Engineer: The target is a septum formation-related domain-containing protein from Clavibacter michiganensis, possibly just one domain: MQGPAAAGVQAWDALLGGECIEPYATPWEEEFTVVDCGSEHHAQMVARVALPQTGDEFPGEDAVRDSADELCIADTVIDYAAARAYDDVQYQAAYPISQDEWMAGDRDVYCFVSRAGGGTFTGTIGVPQPPVVP

The starting antibody Fv is: VH: EVQLQQSGAELVRPGALVKLSCKASGFSVRVNPIHWVKQRPEQGLEWIGWILAFFGETIYDPRFRGKASITADTSSNTAYLQLSSLTSEDAAVYYCATYYPPTKTPEFYWGQGTTLTVSA VL: DIQMTQSPSSLFASLGGKVTITCKASQDISNELAWFQHKPGKGPRLLIHYANRLRPGIPSRFSGSGSGRDYSFSISNLEPEDIATYYCLQLYSGYTFGGGTKLEIK

A model of the two together, with the target as the first chain:
């Protein structure tokens, strides 16, 4: 499916990449309110990317976090030219943190950008993402 | 576990240069900002600046431009604060800090502080 | 550069009471203001960001308000653990702490 998901309240796992989020506190919420990226927004979920680890055994939080860090800061995910309009862009991510989530089939990283100082964006910070395949 | 371990106390002479370190564990300084804050007992807290290593940006409060230089070494997961042309005004406790969100409740994590004394 | 004027510099209050601390910015900072609690021997604790957004896990007896240049922070139903120094921090352009407010409770 091609993102961004429709404006309005969306479940965390309905996000596809490109969604502008208002309000925003943490990537770990169960639901997010998607808004038009032309409006002021505190965050953008810039990419939903598959983790490289396979198999039934949860790789551990450290391994998954390290993968998420690498995947989410790639120049295929963050438009660094757009991001340089702001001097405090930061990244945060949500990903599986337990064997139960891993066994349930959670294999994706949800990459978010926000401003460390608490300000807003206008416009997009993320690179357009390919469709998410179920 | 998130921790910030700062280098030990420094005693330096006026006009000298000092480099303070802040080693992180439990997260990467490459992708998480490191802040530096100065505390003097009667002057309270002063934000010095921060570094976003992956973004290639270092931001300073104007009062610390030319005084402070913040760098990071991602291979050792360590941030540094360099202070130049030291005077008695620079004698303080210096903290490093990071905002590293836990799964539900993001927190600021602080180093233990480094005391800088400038002798006459 | 943005200056922050925090008032008062110290105050005394009674348990169960309410206090209000103010910060005035030298220019409009568009609600990009945070409030911190600082206790001796601990790092500062973020209470409120974006002027009035209470951080998760912070008791609702803490609150913030204001806009433009003028911001307020209040603690109601004061408890002994609220003895601390409180700081505002503007995040609009660089970072500037207010001068701090020492809170004493009798």
């Amino acid at each position: 499916m091609q993102g961004p998901a429709a404006a309005g309240v969306q479940a965390w796992d309905a996000l596809l990449g490109g969604e502008c989020i208002e309000p925003y506190a943490t990537p770990w919420e169960e639901e997010f309110t998607v808004v038009d990226c032309g409006s002021e927004h505190h965050a953008q979920m810039v990419a939903r990317v598959a983790l490289p680890q396979t198999g039934d055994e949860f790789p551990g939080e450290d391994a998954v976090r390290d993968s998420a860090d690498e995947l989410c800061i790639a120049d295929t995910v963050i438009d660094y030219a757009a991001a340089r309009a702001y001097d405090d862009v930061q990244y945060q991510a949500a990903y599986p943190i337990s064997q139960d989530e891993w066994m349930a089939g959670d294999r994706d990283v949800y990459c978010f950008v926000s401003r460390a100082g608490g300000g807003t964006f206008t416009g997009t910070i993320g690179v357009p993402q390919p469709p998410v395949v179920p | 576990e998130v921790q910030l371990q700062q280098s030990g106390a420094e005693l330096v002479r006026p006009g000298a240069l000092v480099k303070l370190s802040c080693k992180a564990s439990g997260f990467s300084v490459r992708v998480n900002p490191i802040h530096w804050v100065k505390q003097r007992p009667e002057q309270g807290l002063e934000w010095i600046g921060w570094i976003l290593a992956f973004f290639g940006e270092t931001i300073y409060d104007p009062r610390f431009r030319g005084k402070a230089s913040i760098t990071a070494d991602t291979s050792s997961n360590t941030a540094y604060l360099q202070l130049s042309s030291l005077t008695s005004e620079d004698a303080a406790v210096y903290y490093c800090a990071t905002y590293y969100p836990p799964t539900k409740t993001p927190e600021f994590y602080w180093g233990q502080g480094t005391t800088l004394t400038v002798s006459a | 550069d943005i200056q922050m004027t925090q008032s008062p510099s110290s105050l005394f209050a009674s348990l169960g009471g309410k206090v209000t601390i103010t910060c005035k910015a030298s220019q409009d900072i568009s609600n990009e203001l945070a409030w911190f609690q600082h206790k001796p021997g601990k790092g500062p604790r973020l209470l409120i960001h974006y002027a009035n957004r209470l951080r998760p896990g912070i008791p609702s007896r803490f609150s913030g308000s204001g806009s433009g240049r003028d911001y307020s922070f209040s603690i109601s139903n004061l408890e002994p653990e609220d003895i601390a120094t409180y700081y505002c921090l503007q995040l609009y352009s660089g970072y500037t702490f207010g001068g701090g407010t020492k809170l004493e409770i009798k």

Where does it sit?

Analyst: Numbering sequentially along each chain, heavy CDR-H1 and CDR-H2 meet the target's helical residues D69, I73, Y80, A83 and R84. The heavy chain also covers target D87 to Q92, and the light chain faces the loop from target A116 to G119. All structures and binding effects here are computed, not measured, and reflect a prediction model's assessment of the interface.

Engineer: What does heavy R30H/V31H do?

Analyst: Heavy R30 grazes target I73, and heavy V31 rests against target D69, I73 and Y91. The calculation strongly disfavors the mutant. It has no reliable pose, so a poor fit of histidine in valine's place is only a guess.

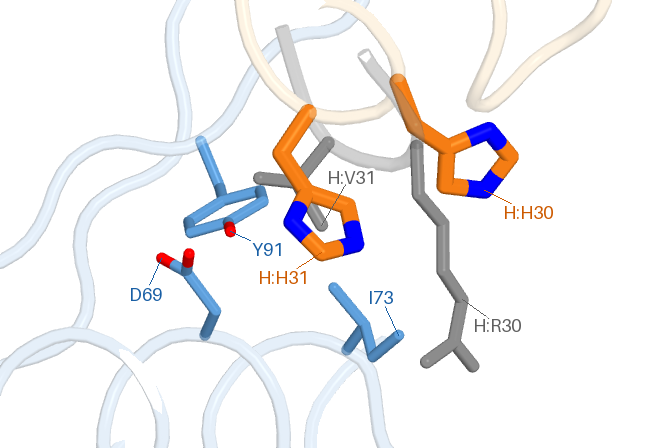
Heavy R30H/V31H near target D69, I73 and Y91, with old side chains gray, new ones orange and target residues blue. Each close-up shows one of several predicted models, with close polar atoms joined by dashes; the description keeps to bonds found in a majority of the models.

Engineer: And light E32Y/Y95G?

Analyst: Light E32 contacts target G119, and light Y95 brushes target A116 and G117. This pair is heavily disfavored, with no dependable pose to explain why.

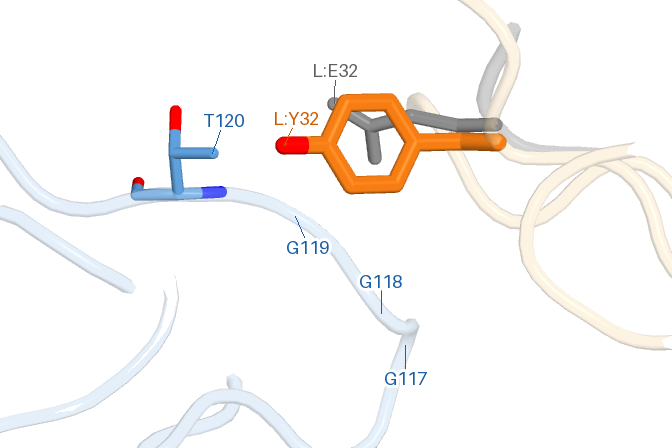
Light E32Y, overlaid on the earlier pose, beside target G117 to T120.

Engineer: What about heavy L52F/E57D?

Analyst: Heavy L52 lies against target D88, and heavy E57 forms a salt bridge with target R84. The mutant is sharply disfavored and cannot be placed confidently. Either the bulkier ring or the shorter acid could be responsible.

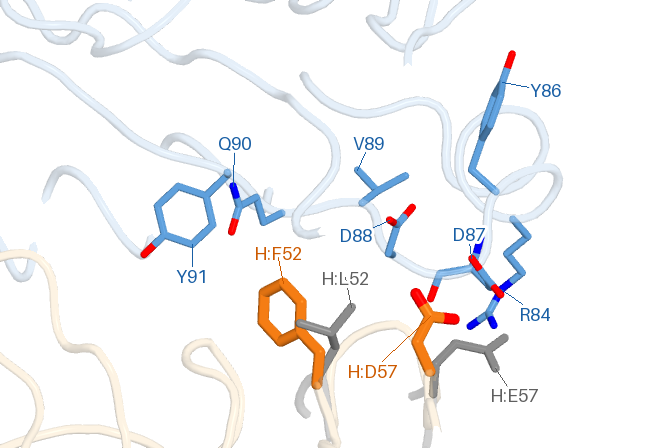
Heavy L52F/E57D near target R84, D88 and V89.

Engineer: How does heavy W50N fare?

Analyst: The tryptophan covers target D88 and A116. Replacing it is strongly disfavored, and no trustworthy pose emerges. A small amide probably cannot supply the broad packing surface of the indole.

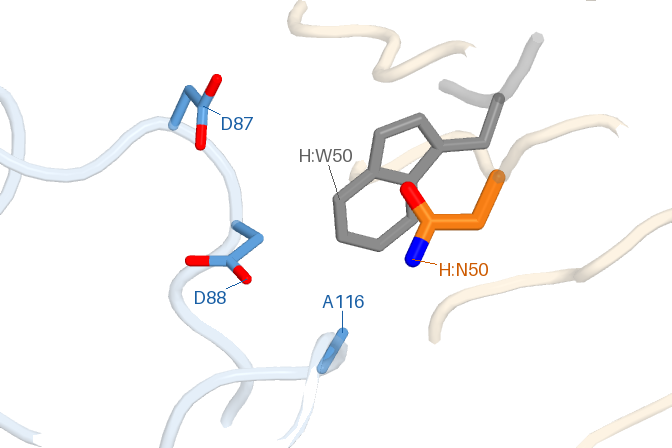
Heavy W50N beside target D87, D88 and A116.

Engineer: Heavy F54L?

Analyst: The phenylalanine sits against target I73 and Y80. The calculation has no real preference, so the start remains the incumbent. Leucine keeps both contacts, suggesting that a nonaromatic hydrophobe suffices. The pose shifts, adding packing at target I78 and Q90 but losing contacts with target R84.

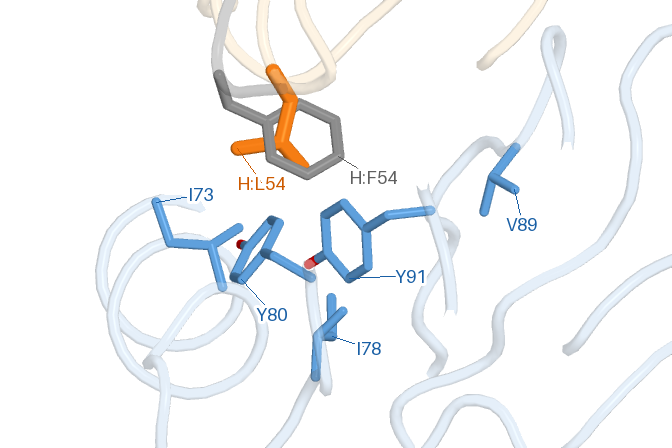
Heavy F54L among target I73, I78 and Y80.

Engineer: What happens with heavy P33Q and light Y95S?

Analyst: Heavy P33 skims target Q90, and light Y95 skims target A116 and G117. The result is a draw, and neither mutation is kept. Glutamine hydrogen-bonds to target Q90, while serine has no lasting contact. The shifted pose loses the salt bridge to target R84, so gains and losses may cancel.

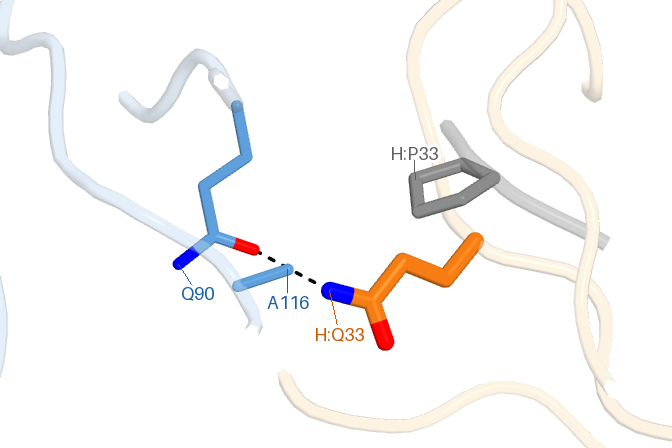
Heavy P33Q near target Q90 and A116.

Engineer: And heavy F55M with light L91M?

Analyst: Heavy F55 nestles against target Y80, A83 and R84, and light L91 against target G117. The calculation favors this mutant, which becomes the incumbent. Both methionines keep those partners, although heavy E57 loses its salt bridge. Flexible side chains may fit these surfaces better, but neither can be credited alone.

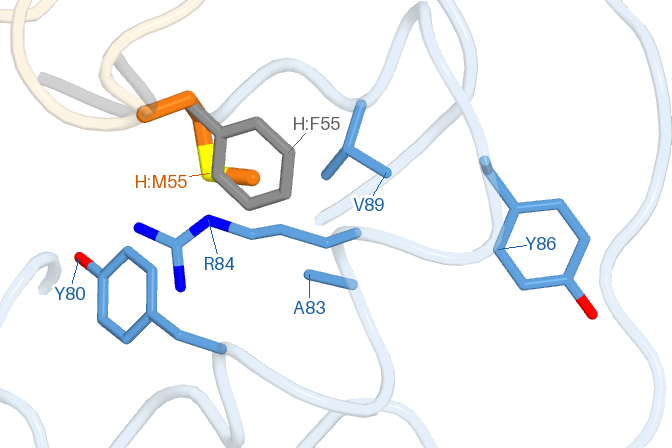
Heavy F55M beside target Y80, A83 and R84.

Engineer: From there, what does heavy M55I/K104I do?

Analyst: Heavy M55 contacts target Y80, A83 and R84, and heavy K104 leans on target W28. The pair is disfavored. Heavy I55 loses target A83, while heavy I104 makes a backbone hydrogen bond to target T26. Branched isoleucine may lack methionine's reach, though losing the lysine could also matter.

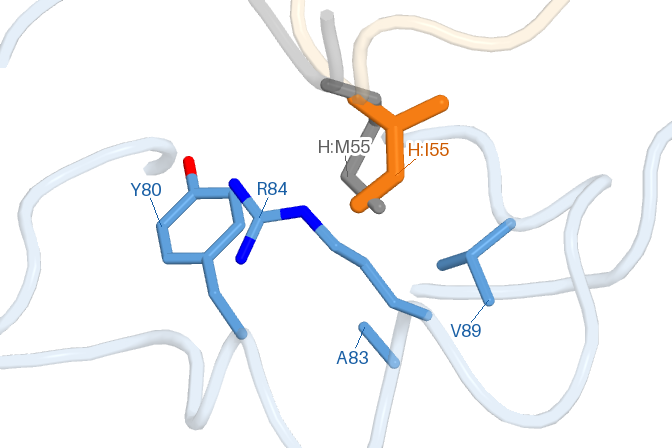
Heavy M55I beside target Y80, A83 and R84.

Engineer: Heavy L52F with light Y50F?

Analyst: In the incumbent, heavy L52 only grazes target V89, and light Y50 brushes target H42 and G118. The calculation disfavors the change. Heavy F52 presses on target V89 and Q90, and light F50 on target H42. That added packing does not explain the result.

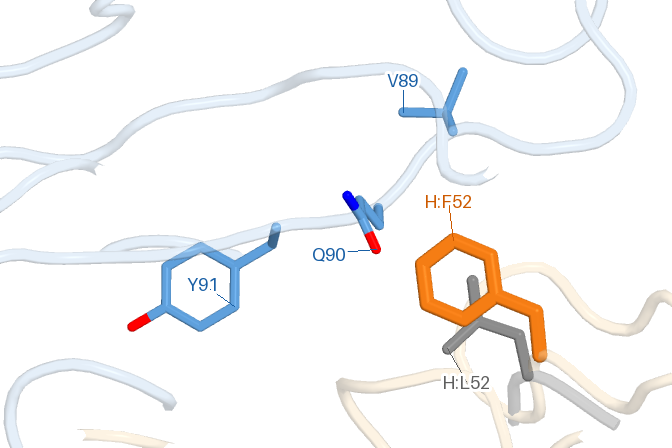
Heavy L52F along target V89, Q90 and Y91.

Engineer: What about heavy T103G?

Analyst: The threonine makes a backbone hydrogen bond to target W28. The mutant comes out level with the incumbent and is not retained. Glycine keeps the bond, so the side chain seems dispensable.

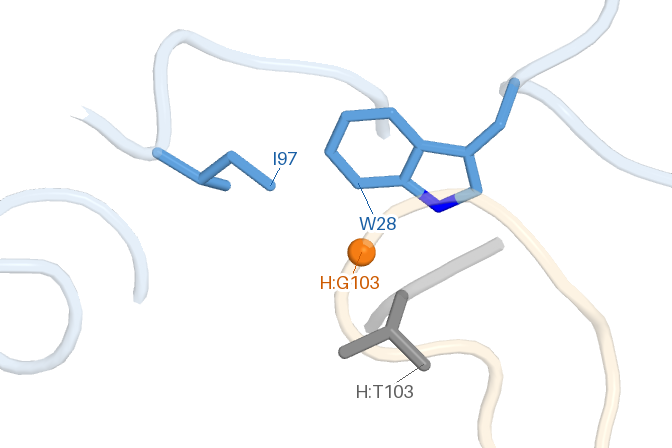
Heavy T103G near target W28 and I97.

Engineer: And heavy L52N?

Analyst: The leucine has just that glancing contact with target V89. Asparagine is favored and joins the incumbent. It too scarcely reaches target V89, so the contacts give no clear reason. A small polar group may better suit the backbone at this strand's edge.

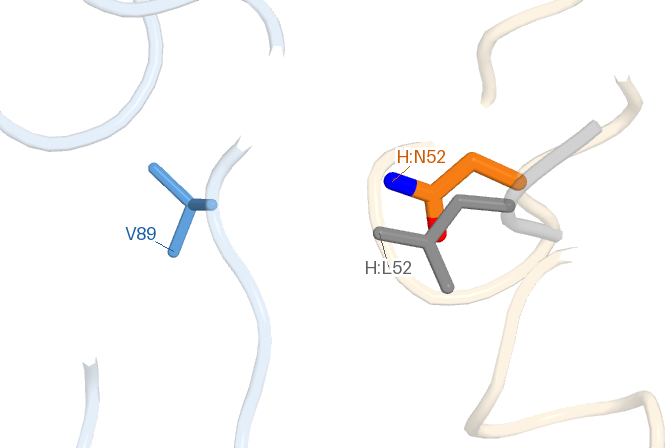
Heavy L52N beside target V89.

Engineer: How does light E32Q do?

Analyst: The glutamate now forms a salt bridge with target R115 while lying near the like-charged target D88. Neutralizing it is disfavored. The pose moves, and glutamine settles against target G118. The salt bridge is probably worth more than relief from the repulsion.

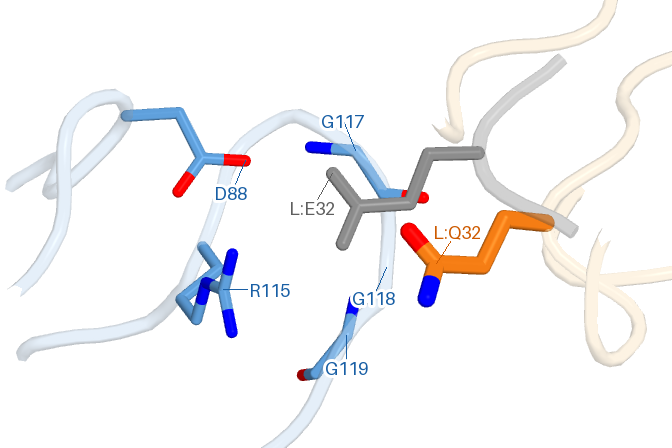
Light E32Q near target D88, R115 and G118.

Engineer: Heavy P33L/Y99K?

Analyst: Heavy P33 grazes target Q90. Heavy Y99 makes a backbone hydrogen bond to that residue and covers target A116. The calculation disfavors this mutant by a wide margin. In a shifted pose, leucine only brushes target Q90 and A116, and lysine finds no stable partner. Losing the tyrosine is a plausible cause, though it is not isolated.

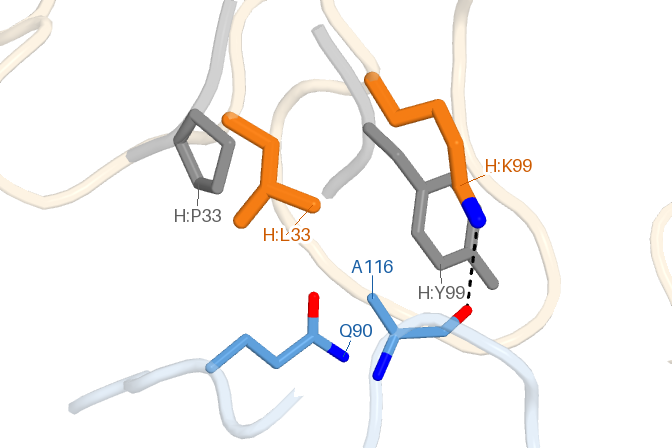
Heavy P33L/Y99K near target Q90 and A116.

Engineer: What about heavy F27G with light Y50H?

Analyst: Heavy F27 skims target R65, and light Y50 now lies across target G118 and G119. This combination is disfavored. Glycine still skims target R65, but histidine has no steady contact. The cost may come from lost packing on the target's glycine loop, or from a looser heavy CDR-H1.

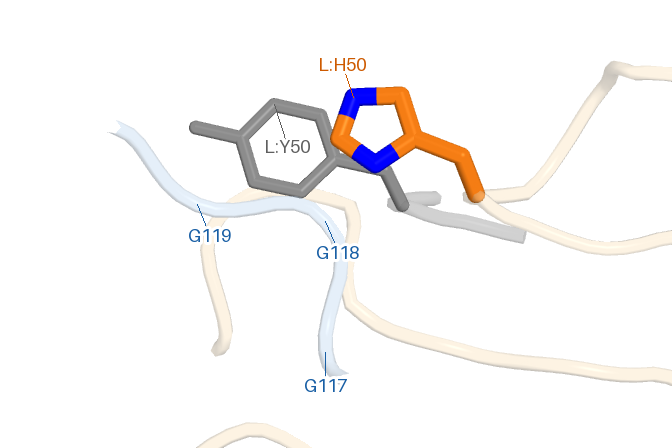
Light Y50H beside target G117, G118 and G119.

Engineer: And heavy S28R/T103G?

Analyst: Heavy S28 hardly reaches target D69. Heavy T103 now rests on target W28 and Y95, hydrogen-bonding to the latter. The calculation favors the pair, and both are carried forward. Arginine forms salt bridges with target D69 and E70 and a hydrogen bond to the backbone of target D66, while glycine just brushes target Q92 and Y95. Heavy R30 gains packing on target E70, and heavy Y100 a backbone hydrogen bond to target Q92. Charge pairing with the acidic helix is the likely driver, since heavy T103G alone is neutral, albeit on an earlier incumbent.

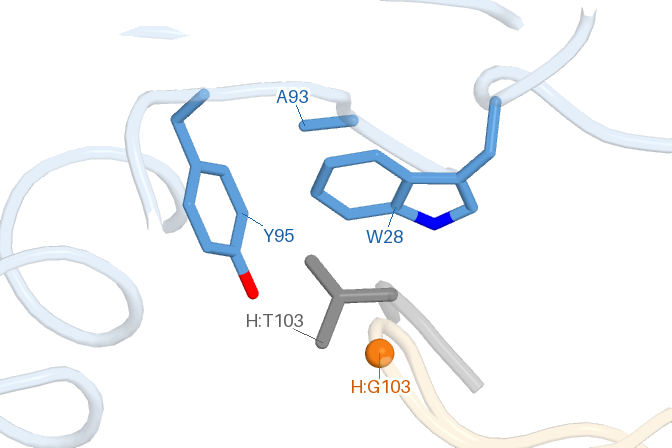
Heavy T103G near target W28, A93 and Y95.

Engineer: What does heavy R30L/N52M do?

Analyst: Heavy R30 lies against target E70 and I73, forming a salt bridge with the former. Heavy N52 now hydrogen-bonds to the backbone of target V89. The mutant is strongly disfavored. Leucine keeps only target I73, methionine contacts target V89 and Q90, and heavy Y99 loses its backbone bond to target Q90. Nonpolar packing apparently cannot replace these polar links, though each mutation's share is unknown.

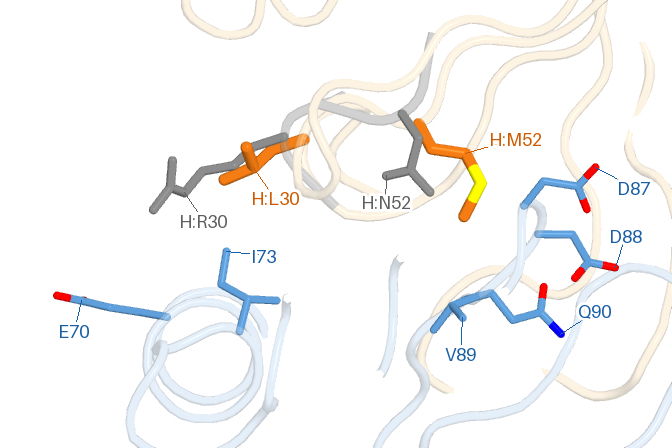
Heavy R30L/N52M near target E70, I73, V89 and Q90.

Engineer: Which design is best overall?

Analyst: The one with heavy S28R/L52N/F55M/T103G and light L91M. The calculation strongly favors it over the start and predicts its interface confidently. Its sequence is: VH: EVQLQQSGAELVRPGALVKLSCKASGFRVRVNPIHWVKQRPEQGLEWIGWINAFMGETIYDPRFRGKASITADTSSNTAYLQLSSLTSEDAAVYYCATYYPPGKTPEFYWGQGTTLTVSA VL: DIQMTQSPSSLFASLGGKVTITCKASQDISNELAWFQHKPGKGPRLLIHYANRLRPGIPSRFSGSGSGRDYSFSISNLEPEDIATYYCLQMYSGYTFGGGTKLEIK

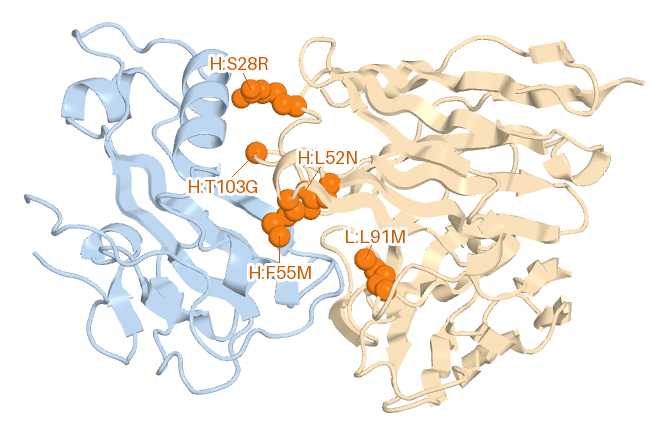
The whole final complex, with the target pale blue, the binder pale orange and side chains that differ from the start as orange spheres.

Engineer: So what does this target want from a binder?

Analyst: The predictions favor arginines at heavy 28 and 30, facing acidic target D69 and E70. Beside them, they favor hydrophobic cover for target I73, Y80 and A83: valine at heavy 31, phenylalanine or leucine at heavy 54, and methionine at heavy 55. Along the strand from target V89 to Q92, they favor hydrogen bonds, supplied by heavy N32, N52, Y99 and Y100. Heavy W50 provides a broad ring near target D87, light E32 an acid for target R115, and light Y50 and M91 packing for the target's glycine loop.

They argue against replacing heavy W50 with a small polar residue or neutralizing light E32. Less certainly, because the evidence comes from paired mutations, they disfavor large hydrophobes at heavy 52, isoleucine at heavy 55, and giving up heavy R30, heavy Y99 or light Y50.